Designing a minibinder against BolA

The target was the cell division protein BolA from Erwiniaceae: MKDSEIKKLLITSLPLEKVYVSSDSSNYFKIIAVGKIFSKLNYVQKQQLIYKQLAKYISNNTIHAISIKTYTPEEWSSNKEIGNF

The starting binder was: QNAAERAGGTPPLKSAEDLRIFFKAAKAQVRISRRDGDMTRDQLREFRDYLRRNAEALGSEEALRYAEELERMLQ

Here is the predicted structure of the unmutated complex.
Amino acid sequence: MKDSEIKKLLITSLPLEKVYVSSDSSNYFKIIAVGKIFSKLNYVQKQQLIYKQLAKYISNNTIHAISIKTYTPEEWSSNKEIGNF
Amino acid sequence: QNAAERAGGTPPLKSAEDLRIFFKAAKAQVRISRRDGDMTRDQLREFRDYLRRNAEALGSEEALRYAEELERMLQ
């Protein structure tokens, strides 16, 4: 599965302001998601929101491993060393 | 009033398959975030508590064993 396909899926499925996807291998992905939707969620809820969109691909091993970081837009703007995508 | 209560606000998983998917994803997330120094103890507790709660509800011994591993990491 390509980085762009994951980005498109997340952008179309969730009201996110920004999504960044990179990989170190074809099946291992790092995801940064920025969205106002995260402001009222705990850590597990944020993770679950992303996992649920990718569940089919995790289940069938199209995605082997993911690392998810989530930010509100306010957090993103305040943490510039993380947001240089 | 702790990480367990916060994780308790997350809706429970509906099926053993959903738990297996969450468990697989959580294992990778924990491994990667700990390697990179990005996971707080509170975040690790939230994963442990959610895994334990759902593993007990859905009868997954594998997920329970991993929750115990996370518990040892927190000690």

All structures and binding outcomes here were predicted computationally, and none has been measured.

The first mutant, K24Y, replaced a lysine in binder helix 2 that lay against target Ile58 and hydrogen-bonded to its backbone and to Asn61. Modelled in complex, it seemed a weaker binder, so the starting design remained the template, the best design so far on which each mutant was built. The tyrosine only rested on target Ser59, and losing both hydrogen bonds was the likely cost.

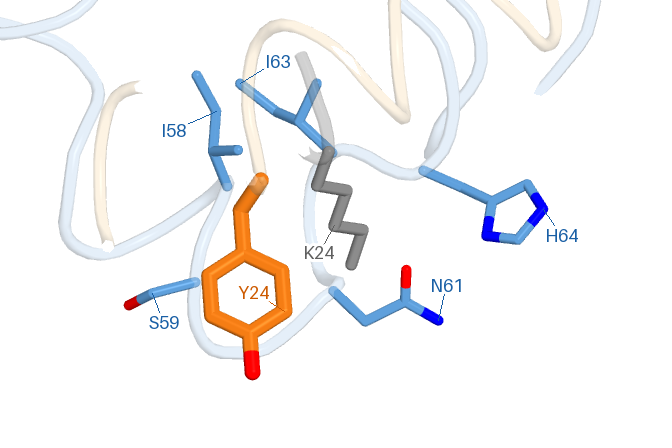
K24Y near target Ile58, Ser59, Asn61 and His64, with the old side chain gray, the new one orange and target residues blue. In every panel, a dashed line is a polar contact in that particular model; some don't hold up in repeat predictions, and the text doesn't count them.

I21V/E46D shortened an isoleucine touching target Ala55, Ile58 and Ser59, and a helix 3 glutamate hydrogen-bonded to the backbone of target Tyr43 and Val44. The pair left predicted affinity far lower, with no reliable binding pose. Both replacements preserved chemical character, suggesting that reach mattered at one site or both.

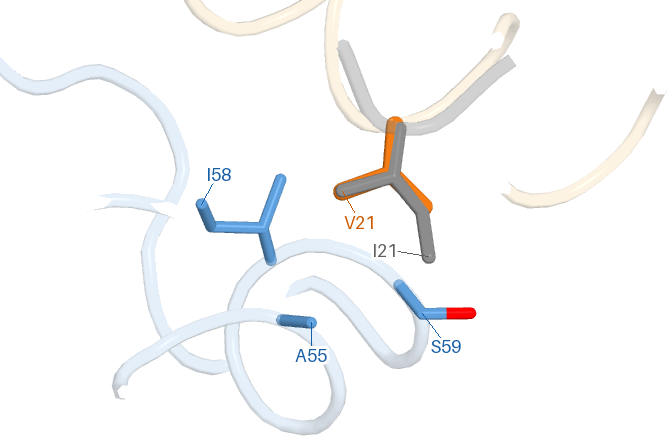
I21V beside target Ala55, Ile58 and Ser59.

A28G removed a helix 2 methyl group that sat on target Ala65. The target was predicted to be bound better, and this mutant became the template. The glycine only grazed target Ala65 and Ile66, while binder Tyr50 gained a hydrogen bond to target Gln48. Glycine usually destabilizes a helix, but here it may have let the helix settle more comfortably against the target strand.

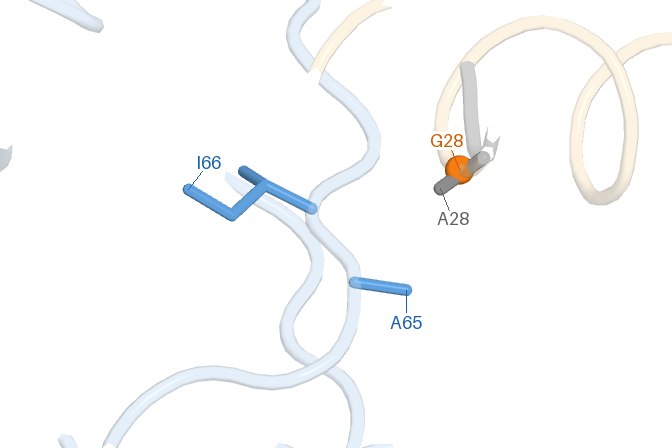
A28G beside target Ala65 and Ile66.

F22Y/K24R/Q29S/F47Y altered four interface residues of the binder. Phe22 had touched target Val44 and Tyr51, and Phe47 target Tyr43 and Gln47, while Lys24 hydrogen-bonded to target Ile58 and Asn61, and Gln29 to the target's Ile68 backbone. In predicted binding, the advantage went heavily to the template. No convincing complex emerged. Burying two new hydroxyls could have been costly, though the four effects could not be separated.

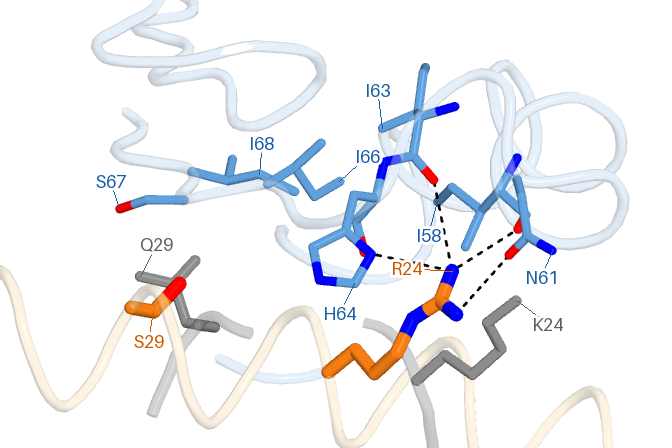
Q29S and K24R with target Ile58, Asn61, Ser67 and Ile68.

R35H replaced a helix 2 arginine lying close to the like charge of target Lys30. The modelled mutant appeared to bind more weakly. The histidine found no steady partner, and binder Ile32 lost contact with target Tyr28, so any relief of repulsion apparently failed to repay the lost packing.

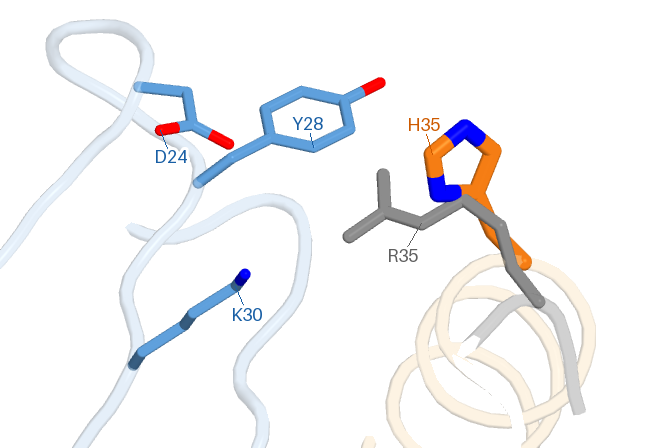
R35H near target Asp24, Tyr28 and Lys30.

R35M/E46K changed the same arginine and reversed the charge of the glutamate bonded to the target's Tyr43 backbone. Computed affinity fell steeply, and the binder could not be placed with confidence. Lysine cannot accept a hydrogen bond from a backbone amide, a plausible cause, although the methionine may have contributed.

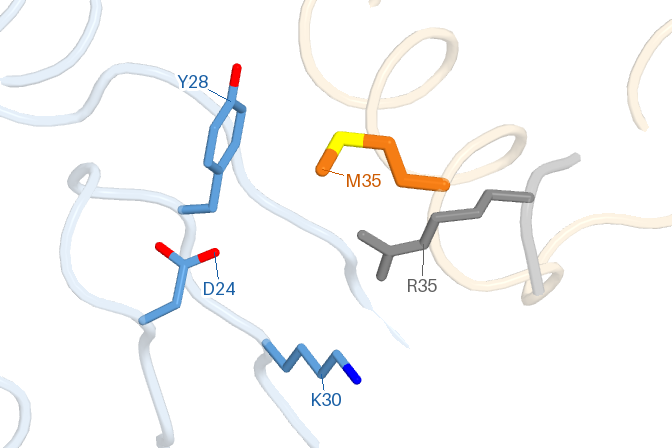
R35M near target Asp24, Tyr28 and Lys30.

G28W put the largest side chain where glycine had skimmed target Ala65 and Ile66. The target was expected to be bound less well than by the template. The tryptophan reached target Ile58, His64, Ala65 and Ile66 and hydrogen-bonded to the His64 backbone, but binder Arg20, Gln29 and Ile32 lost contacts. Its bulk probably disturbed the seating of the rest of helix 2.

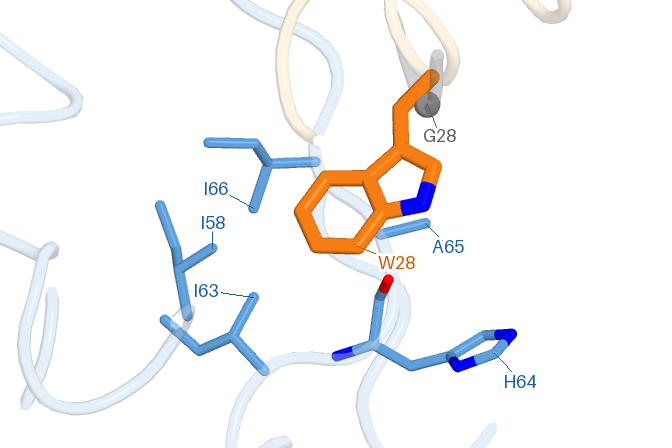
G28W among target Ile58, His64, Ala65 and Ile66.

G8A added a methyl group in helix 1, at a position with no steady target contact. The predicted advantage went to the mutant, which became the template. The alanine also stayed off the target, although binder Gln29 gained a hydrogen bond to target Gln47. Alanine's greater helix propensity may have steadied the fold.

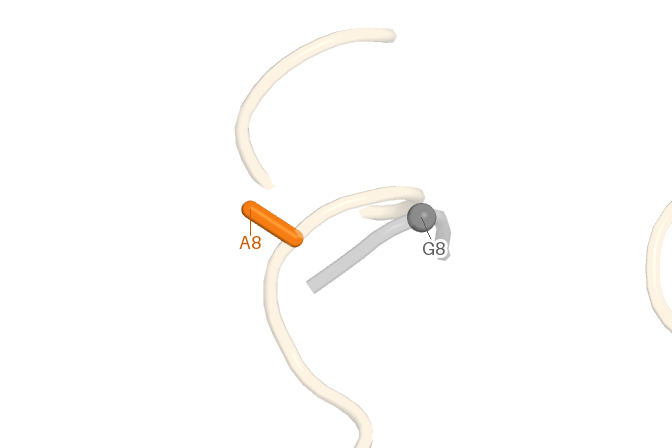
G8A, with no target residue close enough to draw.

D18A/L64R replaced an aspartate in helix 2 and a leucine in helix 4, neither in lasting contact with the target. In the model this was a much weaker binder. Neither new residue engaged the target, and binder Arg20 lost its hydrogen bond to target Ser59, which hardly explained so large a drop.

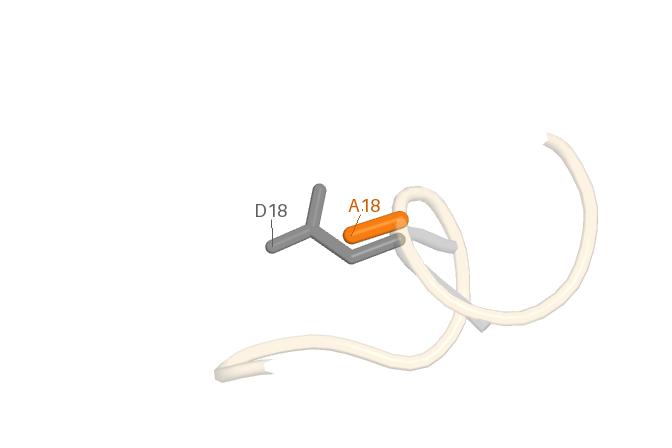
D18A, with no target residue within drawing range.

Y50L exchanged a helix 3 tyrosine resting on target Val44 for leucine. It left predicted affinity far lower, and no dependable pose was found. Hydrophobicity alone seemed insufficient, and the ring's reach, flat face or hydroxyl may have been needed.

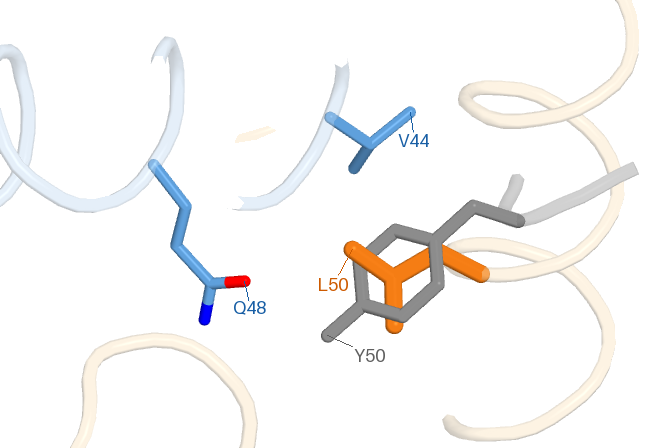
Y50L beside target Val44 and Gln48.

E46H replaced the glutamate that lay on target Tyr43 and hydrogen-bonded to its backbone. The target was predicted to be bound far worse than by the template, and the docking became uncertain. A carboxylate suits the exposed backbone amides where a helix begins, as the target's did at Tyr43. Histidine, lysine and the shorter aspartate would all be expected to cap that helix less well from this position.

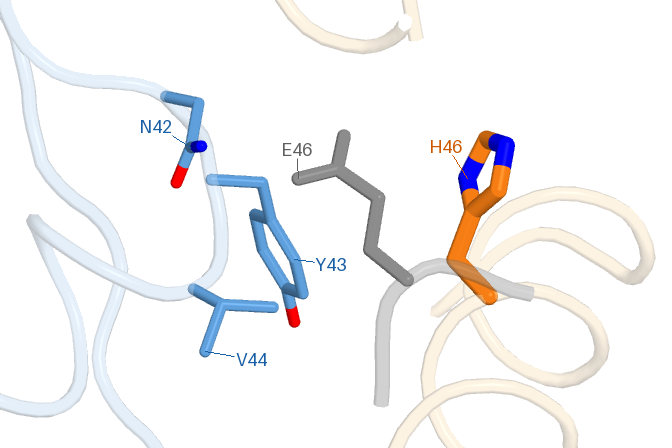
E46H beside target Asn42, Tyr43 and Val44.

K24H/D38T/Q43I/Y50I replaced the lysine bonded to target Ile58 and Asn61, a loop aspartate salt-bridged to target Lys69, a glutamine on target Tyr43 and the tyrosine on target Val44. The binding prediction favored the template by a wide margin and gave no trustworthy pose. Binder positions 24 and 50 had each been sensitive alone, but the blame here could not be apportioned.

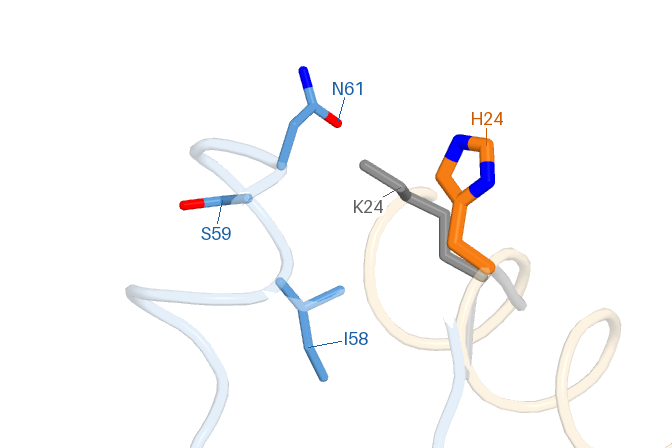
K24H near target Ile58, Ser59 and Asn61.

A26R/I32V enlarged an alanine that brushed target Tyr51 and trimmed an isoleucine nestled among target Tyr28, Ala65, Ile66 and Ser67. The modelled mutant looked a far weaker binder and had no well-defined pose. Crowding by the arginine, looser packing by the valine, or both could have been responsible.

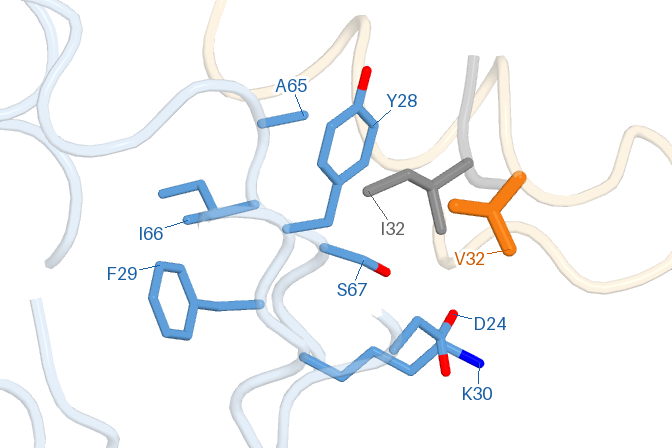
I32V, laid onto the template's pose, with target Tyr28, Ala65, Ile66 and Ser67.

Q29A/Y66F removed a glutamine hydrogen-bonded to target Gln47, Ser67 and the Ile68 backbone, along with the hydroxyl of a helix 4 tyrosine outside the interface. Computed affinity came out higher, and both replacements entered the template. The alanine only brushed target Tyr51 and Ile66, but binder Ala25 now met target Ile58, binder Arg31 met target Tyr28, and binder Asp38 paired with target Lys30. The glutamine's bonds may not have repaid the cost of desolvating it, though an effect of Y66F on the fold was also possible.

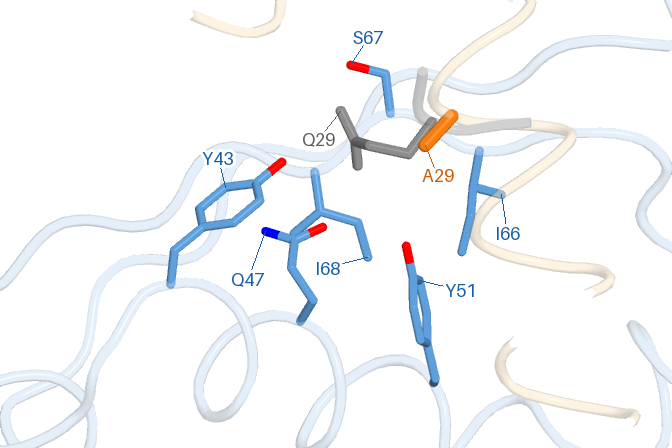
Q29A with target Gln47, Tyr51, Ile66, Ser67 and Ile68.

T10V/K24I/R31L/Q43E changed a loop threonine hydrogen-bonded to target Asn42, the lysine bonded to target Ile58, Ser59 and Asn61, the arginine on target Tyr28 and the glutamine on target Tyr43. The target was predicted to be held less well. The valine lost steady contact, while the other three still packed against the target. The hydrogen bonds lost at binder positions 10 and 24 offered the likeliest explanation.

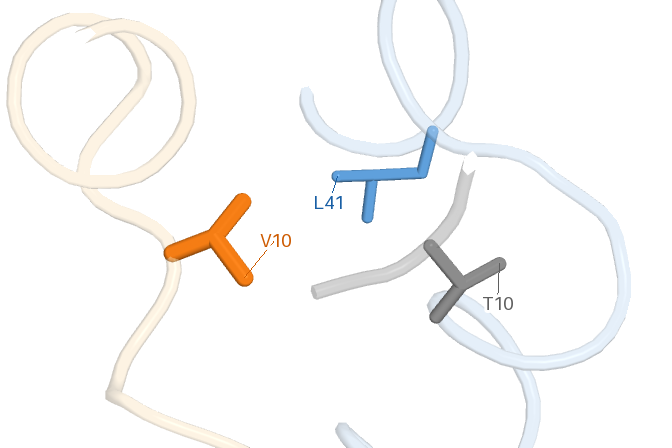
T10V near target Leu41, with the template laid onto the mutant's pose.

G9A/L58F/L64R/M73I changed residues in helices 1, 3 and 4 that had no steady hold on the target. In computed binding the mutant had the advantage, and it became the template. The new residues also stayed outside the interface, but binder Arg6 gained packing and a backbone hydrogen bond with target Asn42, and binder Ile21 regained target Ile58. The benefit presumably came through the fold, with no single replacement isolated.

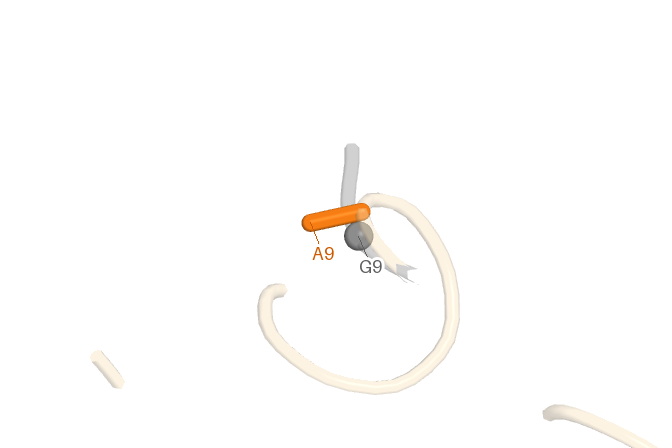
G9A, with no target residue near enough to show.

I32H placed a polar ring where isoleucine had fitted against target Tyr28, Ala65, Ile66 and Ser67. As modelled, the mutant was a much weaker binder. Of those target residues the histidine kept only Tyr28, and binder Arg35 lost a salt bridge to target Asp24. This patch of sheet seemed to need a branched aliphatic side chain.

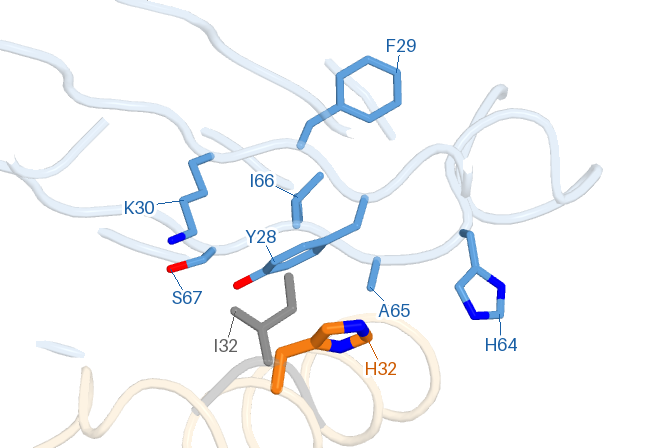
I32H with target Tyr28, Lys30, Ala65, Ile66 and Ser67.

A9G/A29E/F66Y/I73M reverted three positions outside the interface and put glutamate where alanine had lightly touched target Tyr51 and Ile66. Predicted affinity ended far lower, without a credible pose. A charge buried beside those hydrophobic residues would be costly, but the reversions may also have undone earlier gains.

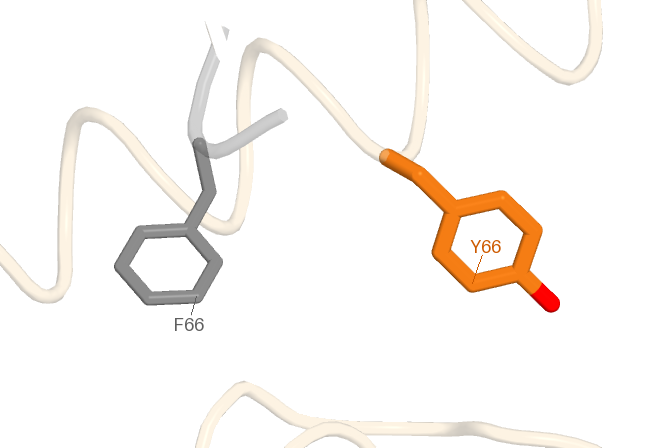
F66Y, laid onto the template's pose, with no target residue close enough to draw.

A26S/R31K replaced the alanine grazing target Tyr51 and the arginine lying on target Tyr28. The target was expected to be bound far worse than by the template. The pose shifted, neither new residue kept a steady contact, and binder Glu46 lost its hydrogen bonds to the backbone of target Tyr43 and Val44. Seemingly mild changes in helix 2 had apparently unseated helix 3 as well.

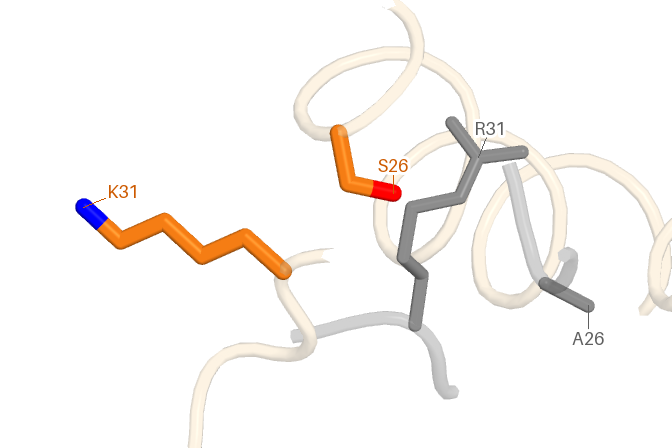
R31K and A26S, with the template laid onto the mutant's pose and no target residue close enough to draw.

The best design overall carried G8A/G9A/A28G/Q29A/L58F/L64R/Y66F/M73I. It was predicted to bind far better than the start, with a confidently modelled interface, and its sequence was: QNAAERAAATPPLKSAEDLRIFFKAAKGAVRISRRDGDMTRDQLREFRDYLRRNAEAFGSEEARRFAEELERILQ

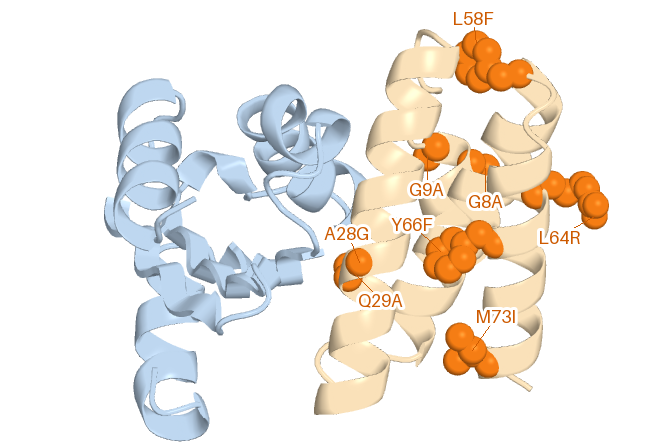
The final complex, with the target pale blue, the binder pale orange and side chains that differ from the start as orange spheres.

Taken together, the predictions favored a binder that covered the target's helical surface and adjoining strands with hydrophobic side chains. The binder's aromatic Phe22, Phe47 and Tyr50 gathered around target Val44, its Ile21 and Ala25 met target Ile58, and its Ile32 spanned target Tyr28 and Ala65 through Ser67. Two long, charged binder residues gripped the target backbone, Glu46 at target Tyr43 and Val44, and Lys24 at target Ile58 and Ser59. At the edges, binder Thr10 bonded to target Asn42, and binder Asp36 and Asp38 paired with target Lys30. Single replacements gave the clearest support for keeping the binder's Lys24, Ile32, Arg35, Glu46 and Tyr50.

The predictions also favored small residues at binder positions 28 and 29, facing the target strand, and alanine over glycine in helix 1, although only the changes at 8 and 28 were tested alone. They argued against bulk at binder position 28, a polar ring at 32, an aliphatic residue at 50, and surrendering the hydrogen bonds made by 24 and 46.